Shaping a nanobody against a CARD domain-containing protein

A histidine sits partway along a helix of the target, a CARD domain-containing protein from Candidatus Levybacteria. Its ring can donate or accept hydrogen bonds and offers a flat face for packing, amid a mixture of polar, charged and nonpolar neighbours.

The target sequence, which may be one domain of the protein, is: MLKHFYSYIVETESIEIELANLDLSEKEKEHLLRLVDSNINHSVVDTILSELCEEDKKEFLKHIKNKNQEKSWKMLYSKIQNAEEKIKKAAEDVKKEILEDIRALKKAK

The starting nanobody is: QVQLQESGGGLVQPGGSLRLSCSASGSFLTFQSMGWYRQALGKQRELVANIFYLGKTNYIDSVKGRFTISRDNAKNMVYLQMNSLKPEDTAVYFCNALAISEGDPFDIDEYWGQGTQVTVSS

Predicted structure:
Amino acid sequence: MLKHFYSYIVETESIEIELANLDLSEKEKEHLLRLVDSNINHSVVDTILSELCEEDKKEFLKHIKNKNQEKSWKMLYSKIQNAEEKIKKAAEDVKKEILEDIRALKKAK
Amino acid sequence: QVQLQESGGGLVQPGGSLRLSCSASGSFLTFQSMGWYRQALGKQRELVANIFYLGKTNYIDSVKGRFTISRDNAKNMVYLQMNSLKPEDTAVYFCNALAISEGDPFDIDEYWGQGTQVTVSS
């Protein structure tokens, strides 16, 4: 799992635990974790971009590219109402779907 | 190395339809979002519609119910079906994409096509 500006408000250990309960190679587990990270990130970025005007979108993408967590949050708090709650929800919604899929695979076995 | 190529513009009568297409190319890229902006003569460029990687769509109010955006992720194509066209829809339409490098998910850049003219006239 990559460290994103939002990583400190999104726990992913529960996904790692559920994946560890599957009979997976280290290569397969690593691939699945990259997909999880990608899906969470797409959901978070979609949520942010839907709330920003065009000039703010460009500035936000610059902060992401520079990996500037402080400037990212400072901007989001000023521009998006309830930014932390919305970002956390976007990530948690994806996590919930992923956990349901993993648990369904365990039951089918 | 990202290239966006629009097609499908032209001249139509009010009430007519056009379908815009945009192909996006670039090795080892994921397109976070694809969409359409338009710029009428003497006006600022404005968002028309976009569609995100996970399928979420967004439209400005003036086109809701008349325009439909869709994408084909396998072909990296985005489409804008424009129905019930009005003279105020006359503009240059630009394809837009946000692309992520496969090797660096923090490297997100914006790309633009050259534009295609849509003219709605009596």

Every structure here is modelled, and every binding outcome is a prediction drawn from the model, not a measurement. Residues are numbered sequentially along each chain, not by an antibody scheme, and the nanobody's three binding loops are CDR1, CDR2 and CDR3. Each replacement is made in the best nanobody so far, called the incumbent. The first incumbent is the starting design, which has no reliable placement on the target.

Are F52I and I100L together likely to harm binding? Yes, they are predicted to be harmful, so the starting design stays. The pair removes an aromatic ring from CDR2 and shifts a side-chain branch in CDR3. Neither design can be placed with confidence, so contacts cannot explain the difference.

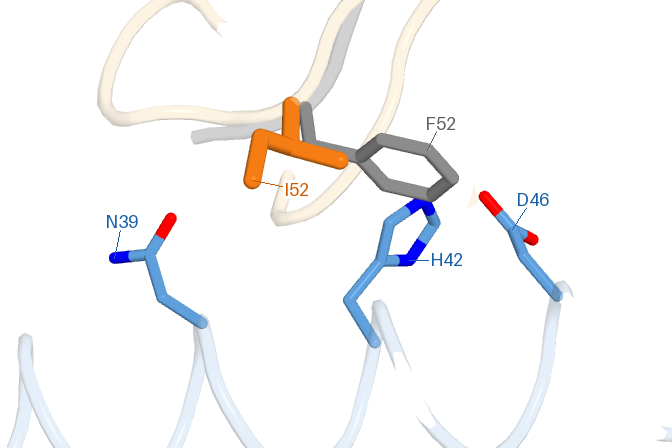
F52I is shown with the old binder laid onto the new pose, the old side chain gray, the new one orange, and target N39, H42 and D46 blue. Dashes in these pictures mark polar contacts in a single prediction; some don't hold up in repeat predictions, and the text doesn't count them.

Is there any binding benefit from L98I? Yes, there is a predicted benefit, and this design becomes the incumbent. The nanobody now takes a definite position, with I98 of CDR3 resting against target L49. Isoleucine is the same size as leucine but branches nearer the backbone, which may steady the base of the loop or fit this nonpolar spot better.

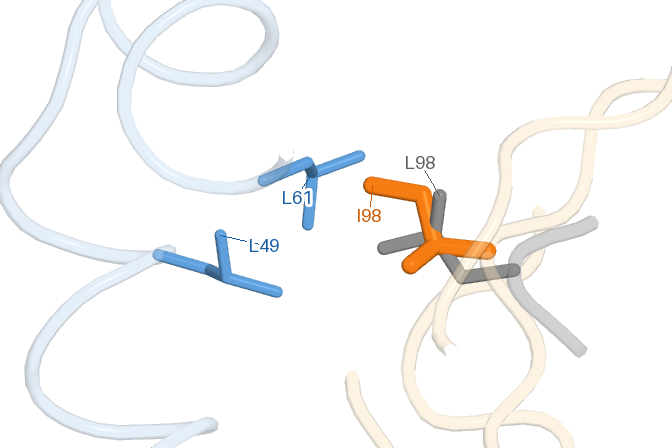
L98I is shown beside target L49 and L61.

Which binds more strongly, the incumbent or a design with F106G and D109P? The incumbent does, by a wide predicted margin. Its F106 lies against target I64 and K67, while its D109 touches target K65 and forms a salt bridge with it. The new design has no dependable pose. A lost ring, a lost charge and altered CDR3 flexibility could all contribute.

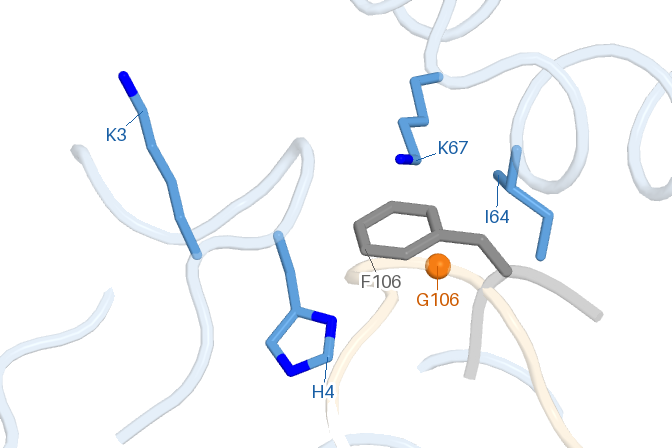
F106G is shown with target K3, H4, I64 and K67.

How is F106L alone expected to compare with the incumbent? Binding is likely impaired. The binder's D109 remains this time, yet the placement still becomes uncertain. Leucine is nonpolar but lacks a broad, flat face, which suggests that the surface formed by target I64 and K67 calls for a particular size and shape.

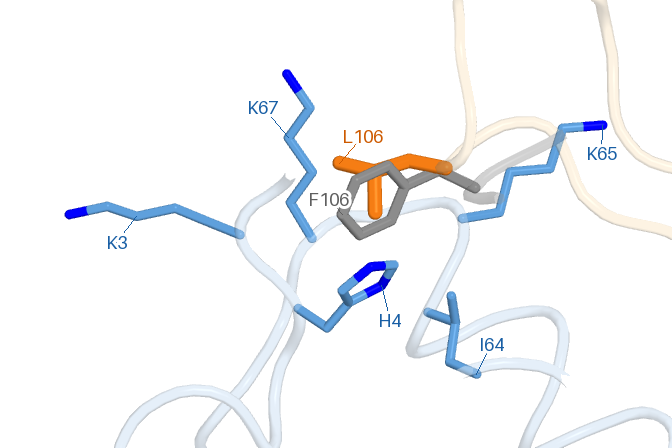
F106L is shown near target I64, K65 and K67.

Would the K56G design bind less well than the incumbent? Yes, it is predicted to bind much less well. K56 in CDR2 only grazes target S50, yet with glycine the model finds no convincing arrangement. So light a contact does not account for the loss. One possibility is that glycine loosens the loop that presents the binder's F52 and Y53.

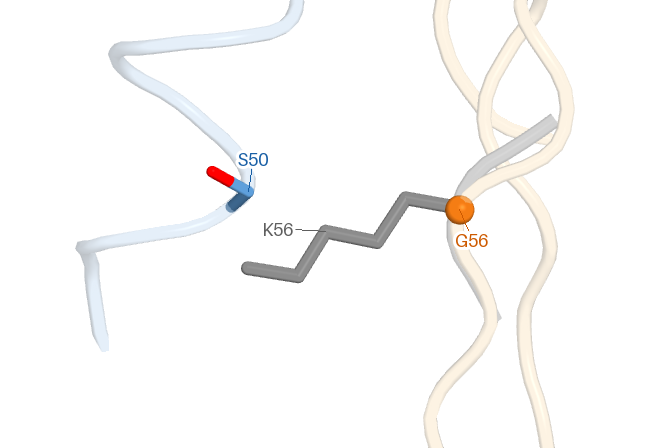
K56G is laid onto the earlier design's pose beside target S50.

What is the expected outcome of Y53I with P105E? Binding is probably greatly diminished. In the incumbent, Y53 of CDR2 leans on the target's histidine, H42, and P105 of CDR3 nestles against target L2 and H4. The pair removes an aromatic ring and trades a rigid proline for a flexible acid, leaving no trustworthy pose. Either replacement, or both, could be responsible.

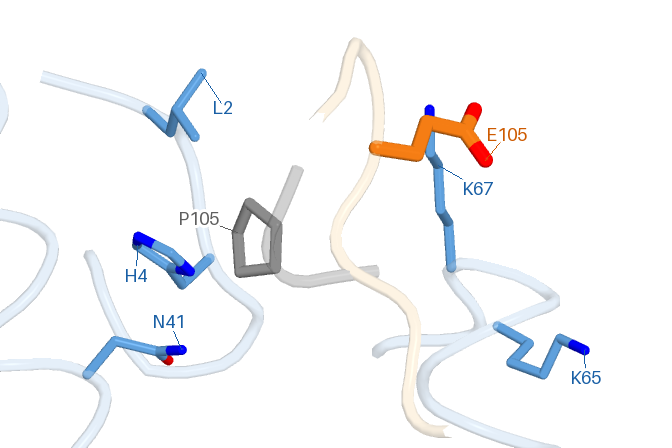
P105E is laid onto the earlier design's pose near target L2, H4, N41, K65 and K67.

Is P105T likely to harm binding? Yes, the prediction is that it does. Where proline packs against target L2 and H4, threonine only brushes target H4, N41, V45 and I64. Farther away, binder I98 loses its contact with target L49. A close approach between two negative charges, binder E110 and target E54, also disappears, but any relief seems too small to compensate. Proline may therefore help shape CDR3 as well as supply a contact.

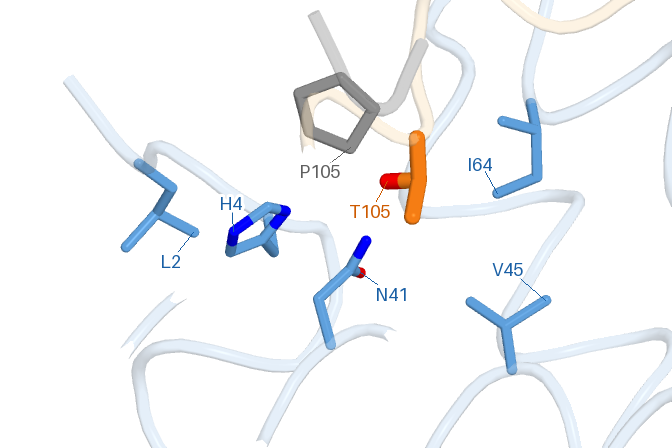
P105T is shown with target L2, H4, N41, V45 and I64.

Does F52Y with I108T bring any binding benefit? None, as the pair is a large predicted liability. The incumbent's F52 lies across target D46 and S50, and its I108 meets target L61 and I64. Both replacements introduce a hydroxyl group, and the nanobody can no longer be placed reliably. Burying a hydroxyl without a hydrogen-bond partner is costly, which could matter at either position.

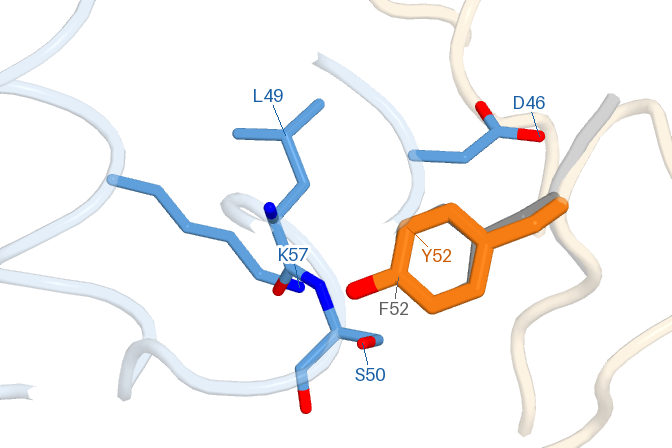
F52Y is laid onto the earlier design's pose with target D46, L49, S50 and K57.

Between N50K and the incumbent, which binds more strongly? The incumbent is predicted to. Its N50, in CDR2, makes no lasting contact with the target, and the lysine design has no settled pose, so contacts offer no explanation. A longer, charged side chain might disturb the neighbouring binder residues.

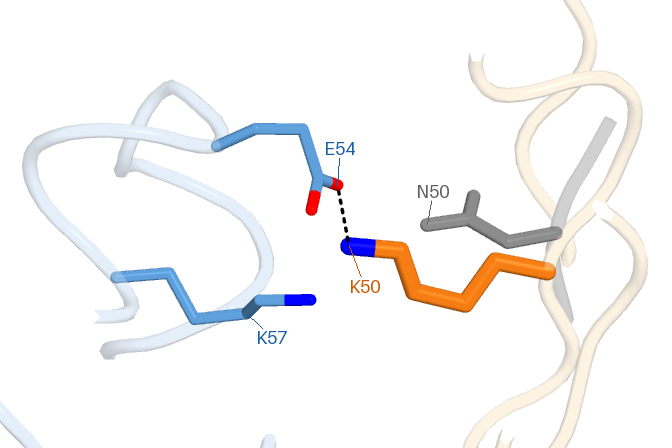
N50K is shown near target E54 and K57.

What should we expect from Q32V relative to the incumbent? Modelled binding is impaired. Q32 in CDR1 hydrogen-bonds to the backbone and side chain of target H42 and to target D46, and it also packs against target H42 and V45. Valine's side chain cannot form hydrogen bonds, which may be why the placement becomes doubtful beside this polar patch.

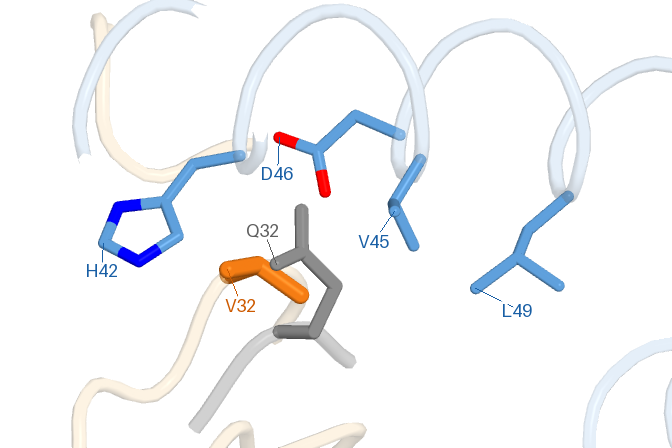
Q32V is shown with target H42, V45, D46 and L49.

Would a design carrying F106V bind less well than the incumbent? Yes, far less well, according to the prediction. The ring that covers target I64 and K67 is gone, and no credible pose remains. Valine fares worse than leucine here, consistent with a position that needs enough reach and surface to span both target residues.

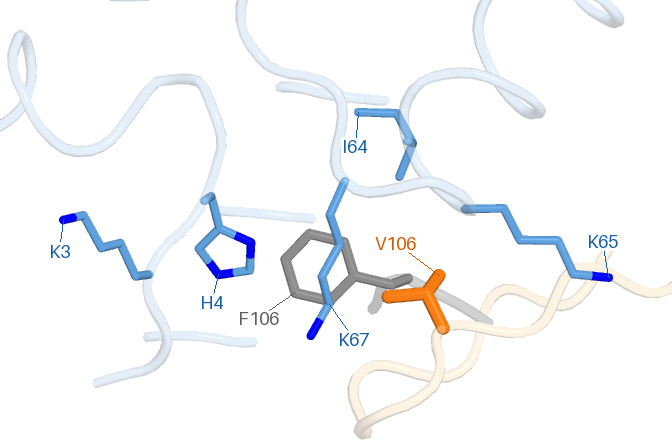
F106V is shown beside target I64, K65 and K67.

What outcome is expected from Q32E with D109F? Binding is probably much diminished, and the model cannot place this design securely. Glutamate would put a negative charge where the binder's Q32 hydrogen-bonds to target D46, itself an acid. Phenylalanine cannot keep the salt bridge from binder D109 to target K65. Both are plausible costs, and this design does not separate them.

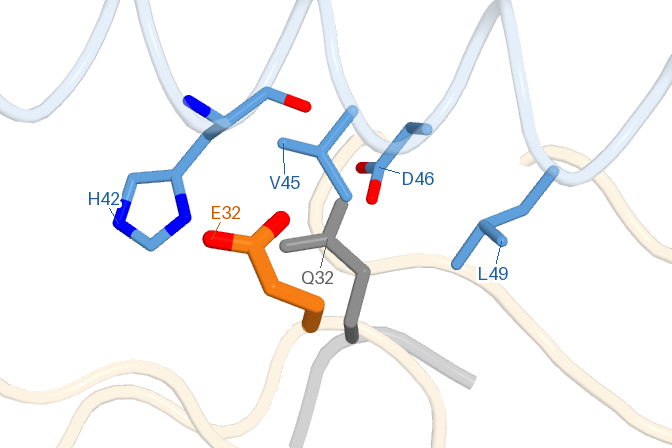
Q32E is shown near target H42, V45, D46 and L49.

Is L54Y likely to be harmful to binding? No, it is predicted to be strongly beneficial, and this design becomes the incumbent, keeping L98I. Leucine at this CDR2 position contacts only target S43. Tyrosine retains that contact, adds packing against target H42, and hydrogen-bonds to both the backbone and side chain of target N39. Its own backbone also bonds to target D46. A ring tipped with a hydroxyl appears well suited to this polar stretch of helix.

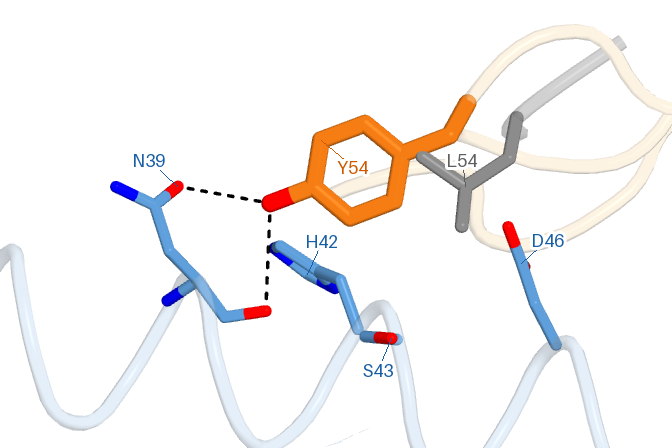
L54Y is shown with target N39, H42, S43 and D46.

Is anything gained from Q32S with G103I? Yes, binding is predicted to benefit, and both replacements pass into the new incumbent. Serine gives up glutamine's hydrogen bonds and only skims target H42, V45, D46 and L49. Isoleucine in CDR3 lightly touches target L2, where glycine has no steady contact. The clearer gains lie elsewhere: binder T30 now hydrogen-bonds to target H42, while binder I98 and I100 pack against target K57 and V45, respectively. A smaller residue at binder position 32 may let the loops settle differently, but neither replacement can be credited alone.

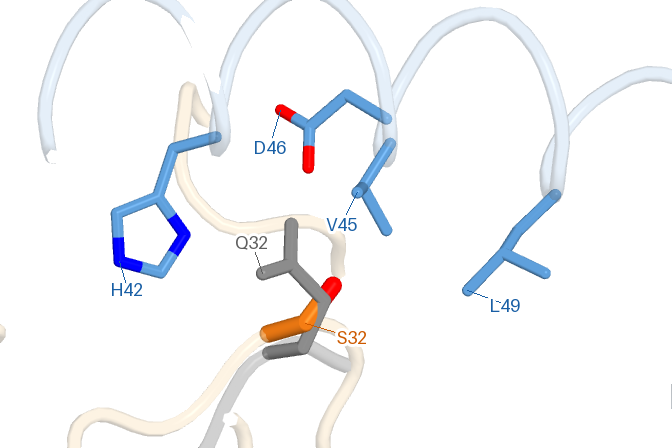
Q32S is shown beside target H42, V45, D46 and L49.

Which is the stronger binder, I108Y or the incumbent? The incumbent is predicted to be much stronger. Its I108 fits against the nonpolar target pair L61 and I64, whereas the tyrosine design has no well-defined pose. Tyrosine may be too bulky or too polar for this spot. A preference for a compact nonpolar side chain would also fit the earlier design containing I108T.

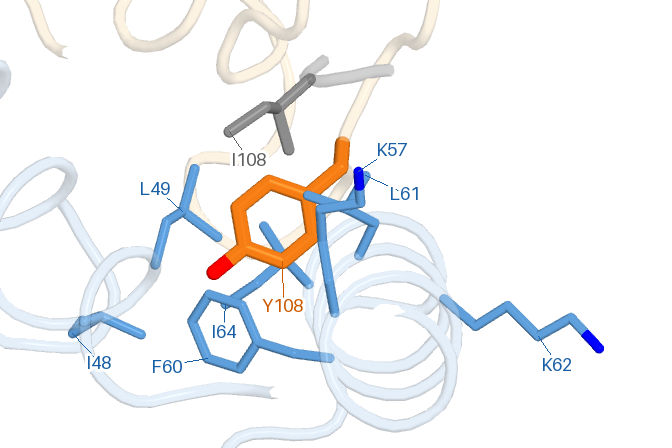
I108Y is laid onto the earlier design's pose among target residues including L49, F60, L61 and I64.

How is I98P expected to fare against the incumbent? Binding is likely to be severely impaired. The incumbent's I98 rests against target K57, and with proline the placement is unreliable. Proline restricts the backbone and removes its hydrogen-bond donor, so it may distort the start of CDR3 as well as sacrifice the packing.

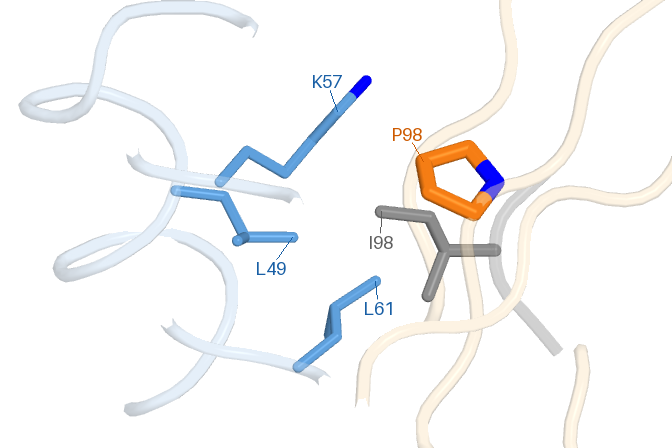
I98P is laid onto the earlier design's pose near target L49, K57 and L61.

Would the Y54L design bind less well than the incumbent? Yes, it is expected to bind less well. Leucine keeps the contact with target S43 and the backbone hydrogen bond to target D46, but loses the bonds to target N39 and the packing on target H42. This reversal supports the inference that tyrosine's advantage comes from those side-chain interactions.

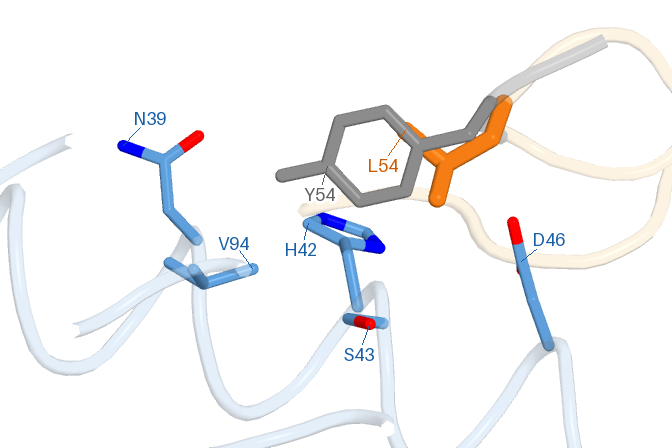
Y54L is shown with target N39, H42, S43, D46 and V94.

What is the expected binding outcome of F31T? Binding is probably sharply diminished, so the incumbent stays. F31 in CDR1 makes only glancing contact with target H42, yet the threonine design cannot be positioned with any certainty. The contact is too slight to explain this, and the ring may instead support the loop's own shape.

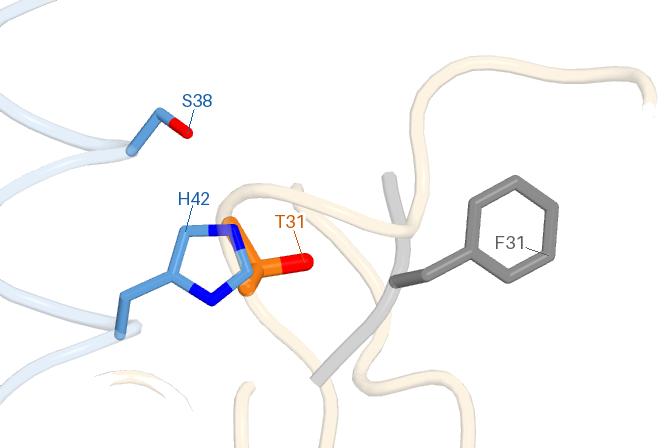
F31T is laid onto the earlier design's pose beside target S38 and H42.

The best design overall carries Q32S, L54Y, L98I and G103I. Its interface is modelled with confidence, and it is predicted to bind far better than the starting nanobody.

Its sequence is: QVQLQESGGGLVQPGGSLRLSCSASGSFLTFSSMGWYRQALGKQRELVANIFYYGKTNYIDSVKGRFTISRDNAKNMVYLQMNSLKPEDTAVYFCNAIAISEIDPFDIDEYWGQGTQVTVSS

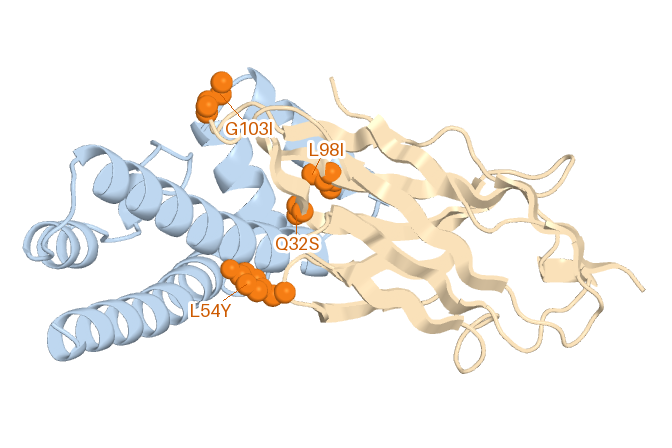
The whole final complex is shown with the target pale blue, the binder pale orange, and the side chains that differ from the start as orange spheres.

Around target H42, the predictions favor aromatic packing combined with hydrogen bonds. The best-supported choice is tyrosine at binder position 54, which reaches target N39 and outperforms leucine in both directions of replacement. Binder T30 and Y53 also meet the histidine, the backbones of binder Y53 and Y54 bond to target D46, and binder F52 covers target D46, L49 and S50. At binder position 32, an uncharged polar side chain seems preferable, with serine favored in the company of binder I103.

In CDR3, the predictions favor nonpolar side chains of particular shapes: isoleucine at 98 against target K57, proline at 105 against target L2, K3 and H4, phenylalanine at 106 over target I64 and K67, and isoleucine at 108 against target L61 and I64. Binder I100 adds packing on target V45. Binder D109 and E110 form salt bridges with target K65 and K57, respectively, and the binder's framework Y37 hydrogen-bonds to target E54, though none of these is tested alone. Binder E110 also remains close to the like charge of target E54.

The predictions argue against shrinking binder F106, putting polar groups at binder position 108, or placing proline at binder position 98. They also favor keeping binder F31, N50 and K56, which touch the target little or not at all but may help hold its partner loops in shape.